The target is an ABM domain-containing protein from Alphaproteobacteria.

Target sequence: MTIPPSDQVQLVAYLVAKPGQEQALTDAITGIVPAVLTEPGCLAYSAHVSREHPGTIVMYEVWQDQAALDAHAKGASFTGLAAQFDTLLGEPLRIDLLRRIA

Starting nanobody, numbered sequentially rather than by an antibody scheme: EVQLVESGGGVVQPGGSLRLSCAASGFTILFYYLYWYRQAAGIERELIASIDTLDDTKYVKSVKGRFTISRDNSENTMYLQMNSLRAEDTGLYYCATAGLLGPSIPEPTHWGQGTLVTVSS

Predicted complex (target, then binder):
Amino acid sequence: MTIPPSDQVQLVAYLVAKPGQEQALTDAITGIVPAVLTEPGCLAYSAHVSREHPGTIVMYEVWQDQAALDAHAKGASFTGLAAQFDTLLGEPLRIDLLRRIA
Amino acid sequence: EVQLVESGGGVVQPGGSLRLSCAASGFTILFYYLYWYRQAAGIERELIASIDTLDDTKYVKSVKGRFTISRDNSENTMYLQMNSLRAEDTGLYYCATAGLLGPSIPEPTHWGQGTLVTVSS
């Protein structure tokens, strides 16, 4: 990008699997990543397993602006994943909004 | 820190309208269930309206058709538009949130301090 936009939304999401659902959560998340990367305004979308808590998936996401994030939250990829949360998650989805400092 | 701050309460005549606001900080409301509760004197708080992460809304029978819950993600604020107010709507109004776990409506984990609505003739 040629101008650093102050509108970008950067976040980390924590998805904690129910015991016994760790692989299923991983599969569900990895299954949507390619589609999410094609969504308008998706600038980064990567999934990570926590090395300290192996049942926890950590997402790093960057969206062009709030409108892009809003559209993602209502889009087919995320809503399809969220429909499985009763089965897959042991805790509610947790989101940390970030502000870049370097 | 997670904070919810209600505003917009006041005194209104029966049949009147008020709009309540609930400004959130320390989290994005986009991924939370959002609620309005009310508490009349001497009664437990009651859930009156909810909005989920897809903007699907639910209301108790006593307010359905008169109250509208909504959110503005860009302002990180939710609202309760209250029309056709009645004396029995008098009370403290609280906003509340719960994290997204699935299609079930979870119990609130965070609460505001409340804003007073008085409907008097």

All structures here are computed, as is every verdict on whether a swap strengthens, weakens or maintains binding; nothing is measured.

## Round 1: positions 31 and 99

The double swap p.Phe31Met/p.Gly99Tyr is predicted to bind worse. In CDR1, Phe31 lies against the target's Leu69, Ala73, Phe78, Leu93 and Ile95, while Gly99 in CDR3 grazes target Pro92. The variant cannot be placed reliably, so losing one ring and crowding in another are both possible causes.

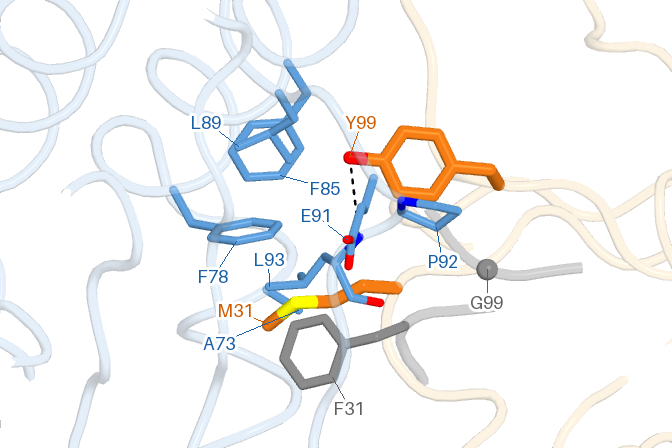
The p.Phe31Met/p.Gly99Tyr swaps, with old side chains gray, new ones orange, and target residues, including Phe78, Pro92 and Leu93, blue. Each close-up shows one of several predicted models, with close polar atoms joined by dashes; the text goes by what most predictions agree on, which may be fewer bonds.

## Round 2: position 31

With p.Phe31Tyr, the nanobody is predicted to bind better. Tyrosine keeps an aromatic ring against target Ala73, Phe78, Leu93 and Ile95, though it leaves Leu69. Elsewhere, binder Asp55 and Ser74 gain packing against target Lys74 and Gln66 respectively, and binder Leu100 loses its packing with target Leu93. The added hydroxyl shows no hydrogen bond to the target, so the benefit may come from a subtle reseating. This variant becomes the parent sequence, on which further swaps are made.

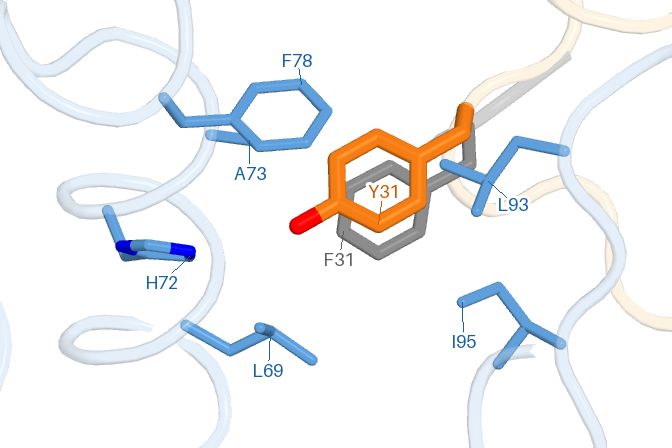
The p.Phe31Tyr swap among target Ala73, Phe78, Leu93 and Ile95.

## Round 3: positions 55 and 99

The pair p.Asp55Gly/p.Gly99Thr is predicted to bind far worse. Asp55 in CDR2 forms a salt bridge with target Lys74, which glycine cannot supply, and threonine adds a branched side chain near target Pro92. Either could be costly, but no dependable complex emerges to tell them apart.

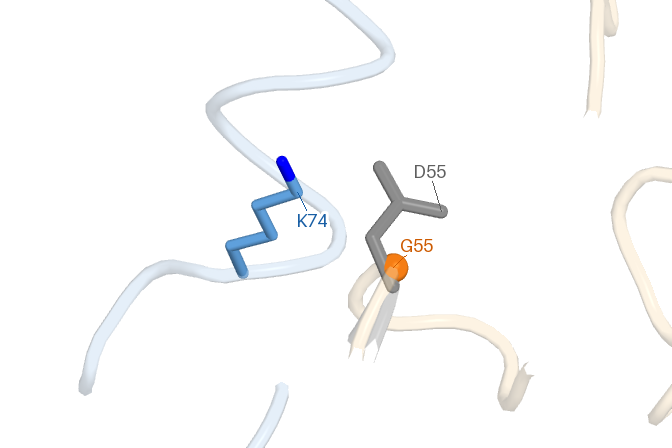
The p.Asp55Gly swap beside target Lys74, overlaid on the parent's pose.

## Round 4: positions 31 and 54

A variant carrying p.Tyr31Phe/p.Leu54Lys is predicted to bind much worse. The first swap undoes round 2. The second replaces a CDR2 leucine resting on target Lys74 and Thr79, and might bring two positive charges together. With the variant's placement uncertain, that repulsion remains a guess.

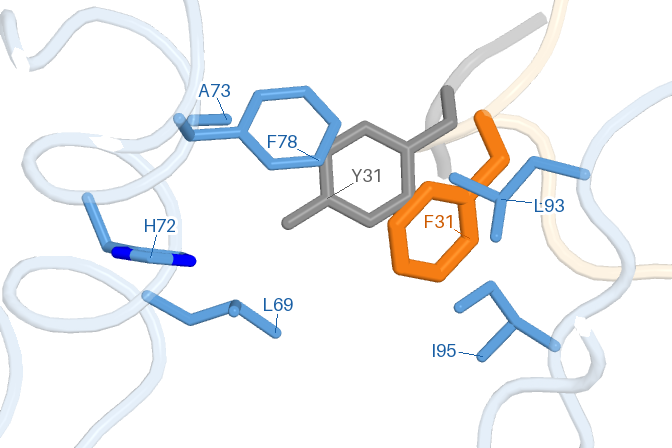
The p.Tyr31Phe swap near target Ala73, Phe78 and Ile95, overlaid on the parent's pose.

## Round 5: position 101

The CDR3 swap p.Leu101Arg is predicted to bind about as well as the parent sequence. Leucine touches target Leu89, Glu91 and Pro92 and shares a main-chain hydrogen bond with Asp86. Arginine keeps only Glu91 and Pro92 but bonds to the backbone of target Gly90, while binder Leu100 regains packing with target Leu93. Gains and losses seem to cancel, and the swap is not kept.

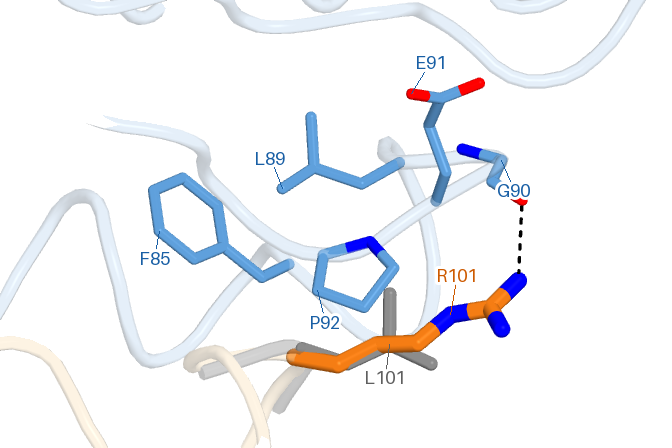
The p.Leu101Arg swap beside target Leu89, Gly90, Glu91 and Pro92.

## Round 6: position 54

On its own, p.Leu54Phe is predicted to bind far worse. Leucine fits against target Lys74 and Thr79, whereas the phenylalanine variant finds no convincing fit. Both side chains are hydrophobic, which suggests that the trouble is the size or rigidity of the ring.

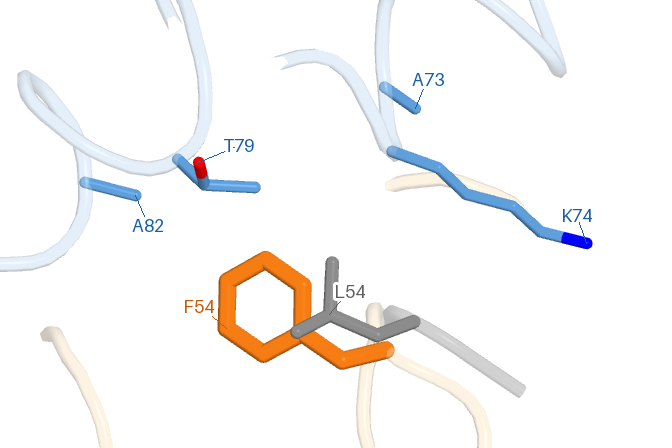
The p.Leu54Phe swap with target Ala73, Lys74, Thr79 and Ala82.

## Round 7: positions 54 and 103

Together, p.Leu54Pro/p.Pro103Thr give a design predicted to bind much worse. In the parent sequence, Leu54 meets target Lys74 and Thr79, and Pro103 meets target Asp86. Proline restricts the backbone, so adding one to CDR2 and removing one from CDR3 could reshape either loop. The modelled complex is too uncertain to say which.

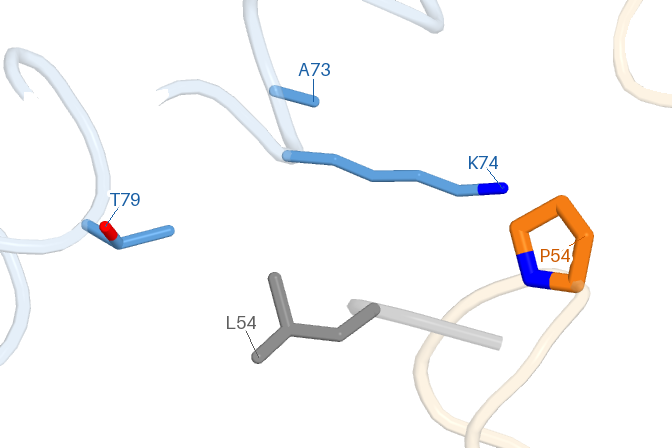
The p.Leu54Pro swap near target Lys74 and Thr79, overlaid on the parent's pose.

## Round 8: position 100

After p.Leu100Gly, the nanobody is predicted to bind worse. Leu100 nestles against target Phe78 and Phe85 and makes a main-chain hydrogen bond with Leu93; glycine only brushes target Pro92 and Leu93. Binder Leu101 now contacts the two phenylalanines, giving up its bond to target Asp86 and its packing with Leu89 and Glu91. The neighbour appears to cover the vacated hydrophobic patch at the expense of its own contacts.

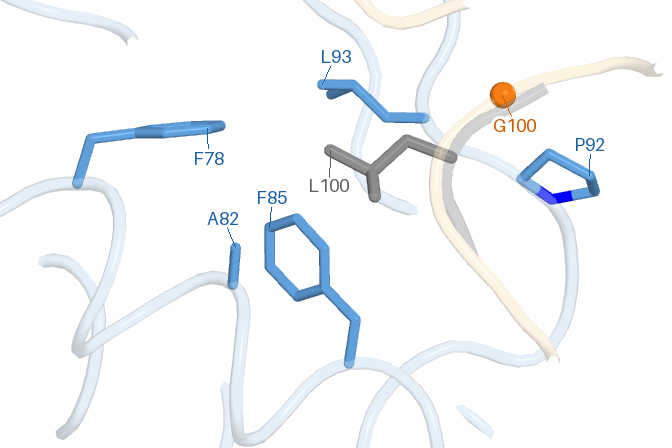
The p.Leu100Gly swap facing target Phe78, Phe85 and Leu93.

## Round 9: positions 99 and 102

The combination p.Gly99Asn/p.Gly102Ile is predicted to bind far worse. Both glycines make only glancing contact, Gly99 with target Pro92 and Gly102 with target Ala82, Phe85 and Asp86. The variant has no reliable binding geometry. Perhaps CDR3 needs the small size or backbone freedom of glycine at one or both sites.

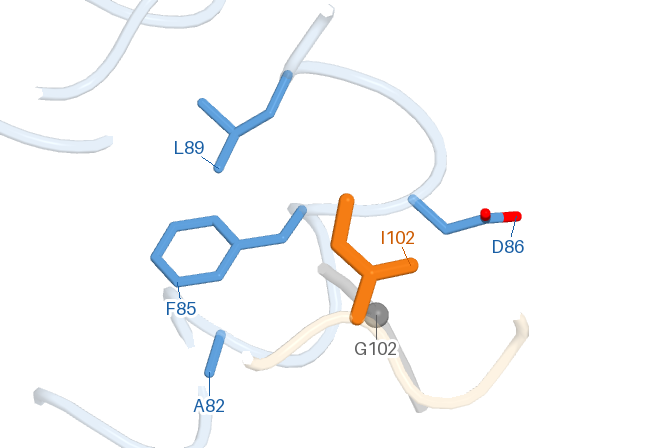
The p.Gly102Ile swap near target Ala82, Phe85 and Asp86.

## Round 10: positions 54 and 100

With p.Leu54Tyr/p.Leu100Phe, the design is predicted to bind much worse. Rings replace the leucine on target Lys74 and Thr79 and the leucine on target Phe78 and Phe85, and the new contacts cannot be trusted. Round 6 suggests that a ring at binder position 54 could suffice to explain the loss, leaving the effect of Phe100 unknown.

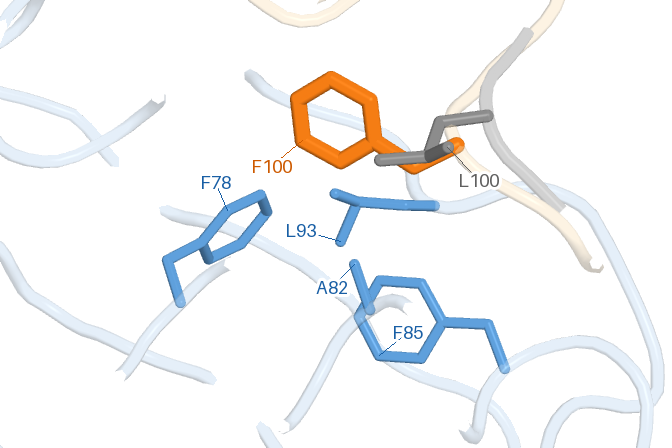
The p.Leu100Phe swap with target Phe78, Phe85 and Leu93.

## Round 11: positions 32 and 101

The pair p.Tyr32Gln/p.Leu101Lys is predicted to bind better. Binder position 32, in CDR1, has no lasting contact with the target before or after. Lys101 retains the leucine's contacts, adds packing with target Gly90 and hydrogen-bonds to the backbone of target Leu89, although it approaches the like charge of target Lys18. A fuller grip on this target loop may explain the gain, but an indirect effect of Gln32 cannot be excluded. Both swaps enter the parent sequence.

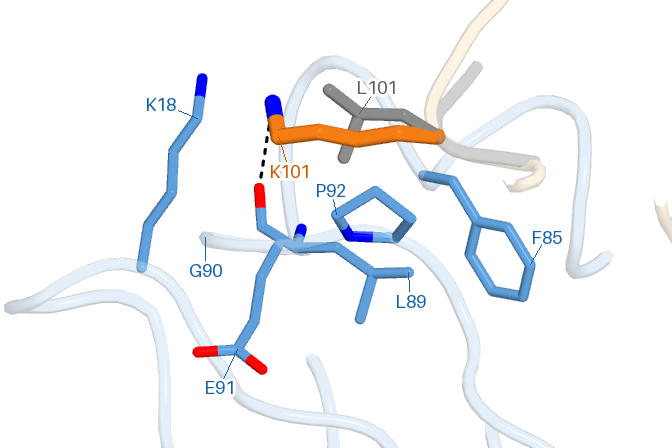
The p.Leu101Lys swap with target Lys18 and Leu89 through Pro92.

## Round 12: positions 28 and 102

The variant p.Thr28Ser/p.Gly102Ser is predicted to bind far worse. Ser28 in CDR1 lies against target Ile95 and Leu97 just as threonine does, and Ser102, like glycine, skims target Asp86. These contacts do not explain so large a loss.

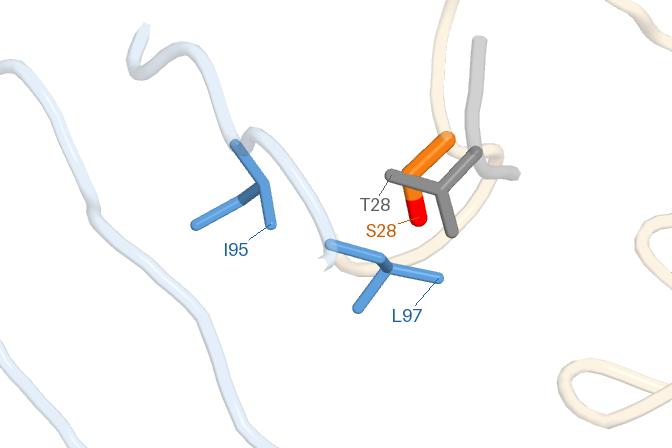
The p.Thr28Ser swap beside target Ile95 and Leu97.

## Round 13: position 103

Made alone, p.Pro103Thr is predicted to bind better. Proline merely rests against target Asp86, whereas threonine hydrogen-bonds to it through both backbone and side chain. Threonine has an amide hydrogen and a hydroxyl, donors that proline lacks and that plausibly suit this acidic residue. The swap joins the parent sequence, and in hindsight points to binder Pro54 as the likelier problem in round 7.

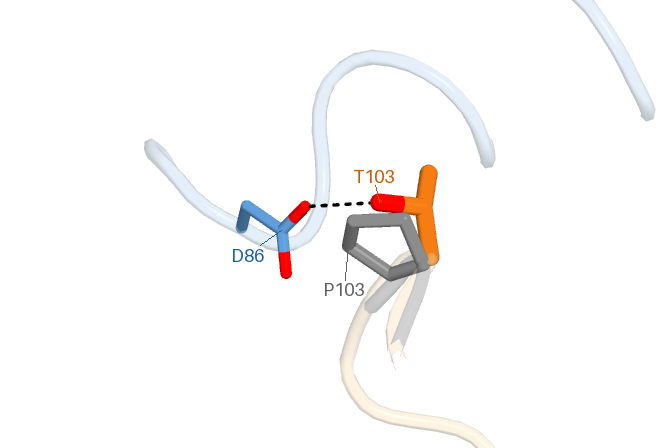
The p.Pro103Thr swap next to target Asp86.

## Round 14: positions 31 and 55

The double swap p.Tyr31Lys/p.Asp55Glu is predicted to bind much worse. Lysine brings a charge to where Tyr31 meets the target's nonpolar Ala73, Phe78, Leu93 and Ile95. Glutamate keeps the charge that pairs with target Lys74 but lengthens its reach. The lysine seems the harsher change, though neither swap is isolated and the variant settles into no clear pose.

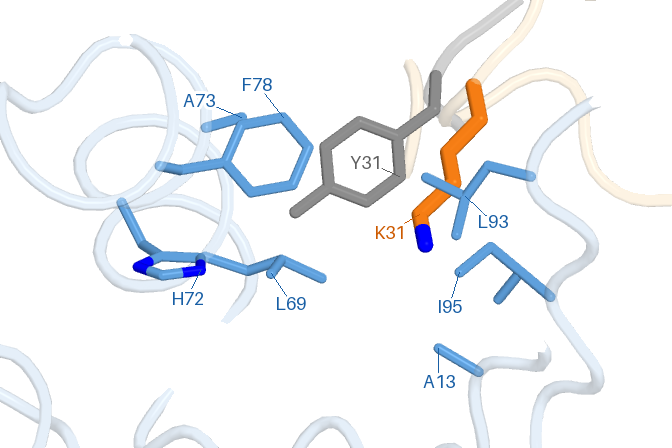
The p.Tyr31Lys swap among target Phe78, Leu93 and Ile95, overlaid on the parent's pose.

## Round 15: position 101

With p.Lys101Arg, the nanobody is predicted to bind about equally well. In the current parent sequence, Lys101 lies along target Leu89, Gly90, Glu91 and Pro92 without its earlier hydrogen bonds. Arginine bonds to the backbones of target Asp86, Leu89 and Gly90 but loses packing with Leu89. Extra hydrogen bonds may yield little when they replace bonds to water. Lysine stays.

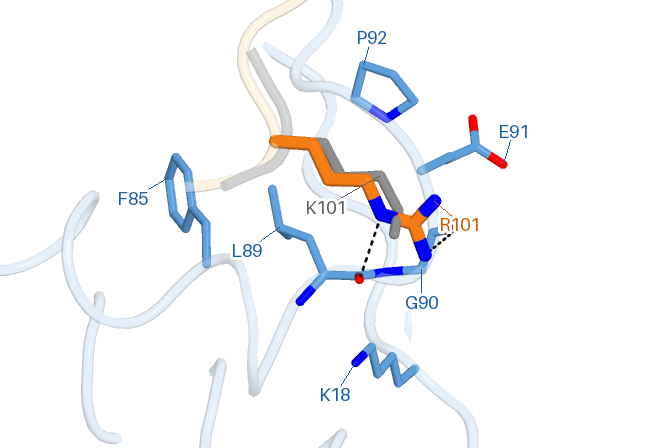
The p.Lys101Arg swap with target Lys18, Leu89, Gly90 and Pro92.

## Round 16: position 54

The swap p.Leu54Gln leaves predicted binding essentially unchanged. Leucine's contact with target Lys74 gives way to a hydrogen bond with the backbone of target Ala73. The site apparently accepts a flexible, uncharged side chain of similar size, even a polar one. The parent sequence retains leucine.

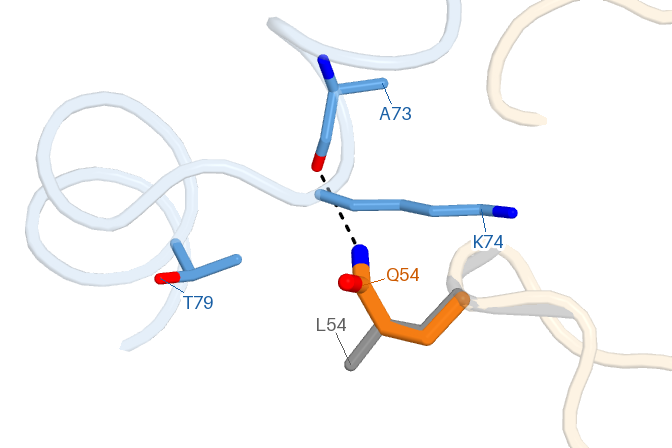
The p.Leu54Gln swap beside target Ala73, Lys74 and Thr79.

## Round 17: position 101

A design with p.Lys101Ile is predicted to bind much like the parent sequence. Isoleucine holds target Glu91 and Pro92 but lets go of Leu89 and Gly90, while binder Thr103 gains packing with target Asp86. A positive charge therefore seems dispensable here. The swap is not adopted.

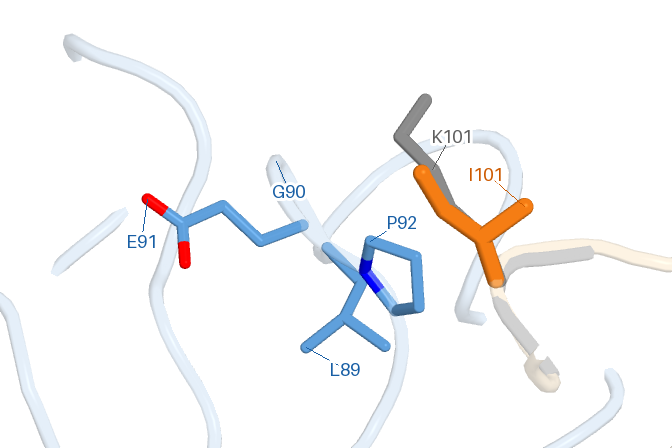
The p.Lys101Ile swap along target Leu89 through Pro92.

## What the predictions favor

The best design overall carries p.Phe31Tyr/p.Tyr32Gln/p.Leu101Lys/p.Pro103Thr. It is predicted to bind far better than the starting nanobody, with moderate confidence in the modelled interface.

Final sequence: EVQLVESGGGVVQPGGSLRLSCAASGFTILYQYLYWYRQAAGIERELIASIDTLDDTKYVKSVKGRFTISRDNSENTMYLQMNSLRAEDTGLYYCATAGLKGTSIPEPTHWGQGTLVTVSS

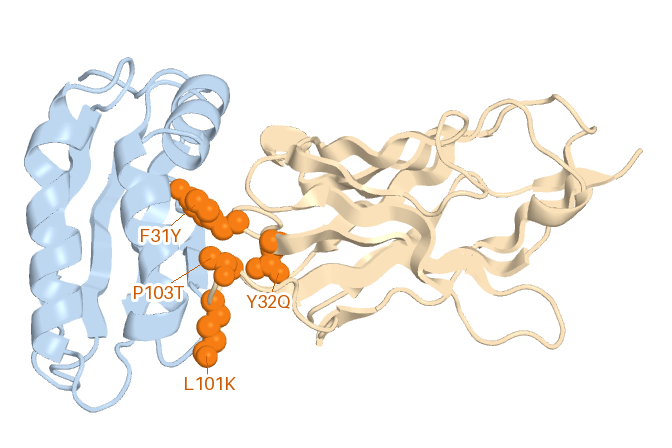
The final complex, with the target pale blue, the binder pale orange and side chains that differ from the start as orange spheres.

The predictions favor a binder that covers the target's hydrophobic surface. Tyrosine is the best residue tried at binder position 31, against target Ala73, Phe78, Leu93 and Ile95, and leucine at 100 covers target Phe78 and Phe85. Binder Thr28 and Leu30 extend this cover to target Leu97.

Polar contacts complete the modelled interface: binder Asp55 pairs with target Lys74, framework Asn73 bonds to target Asp70, and threonine at binder position 103 bonds to target Asp86. Binder position 101 is permissive, with every side chain tried reaching target Glu91 and Pro92, while position 54 suits a medium-sized neutral residue such as leucine or glutamine.

The clearest things to avoid in the binder are phenylalanine at 54 and glycine at 100. On weaker evidence from paired swaps, the predictions also disfavor tyrosine, proline or lysine at 54, losing the ring at 31, and replacing Thr28, Asp55, Gly99 or Gly102.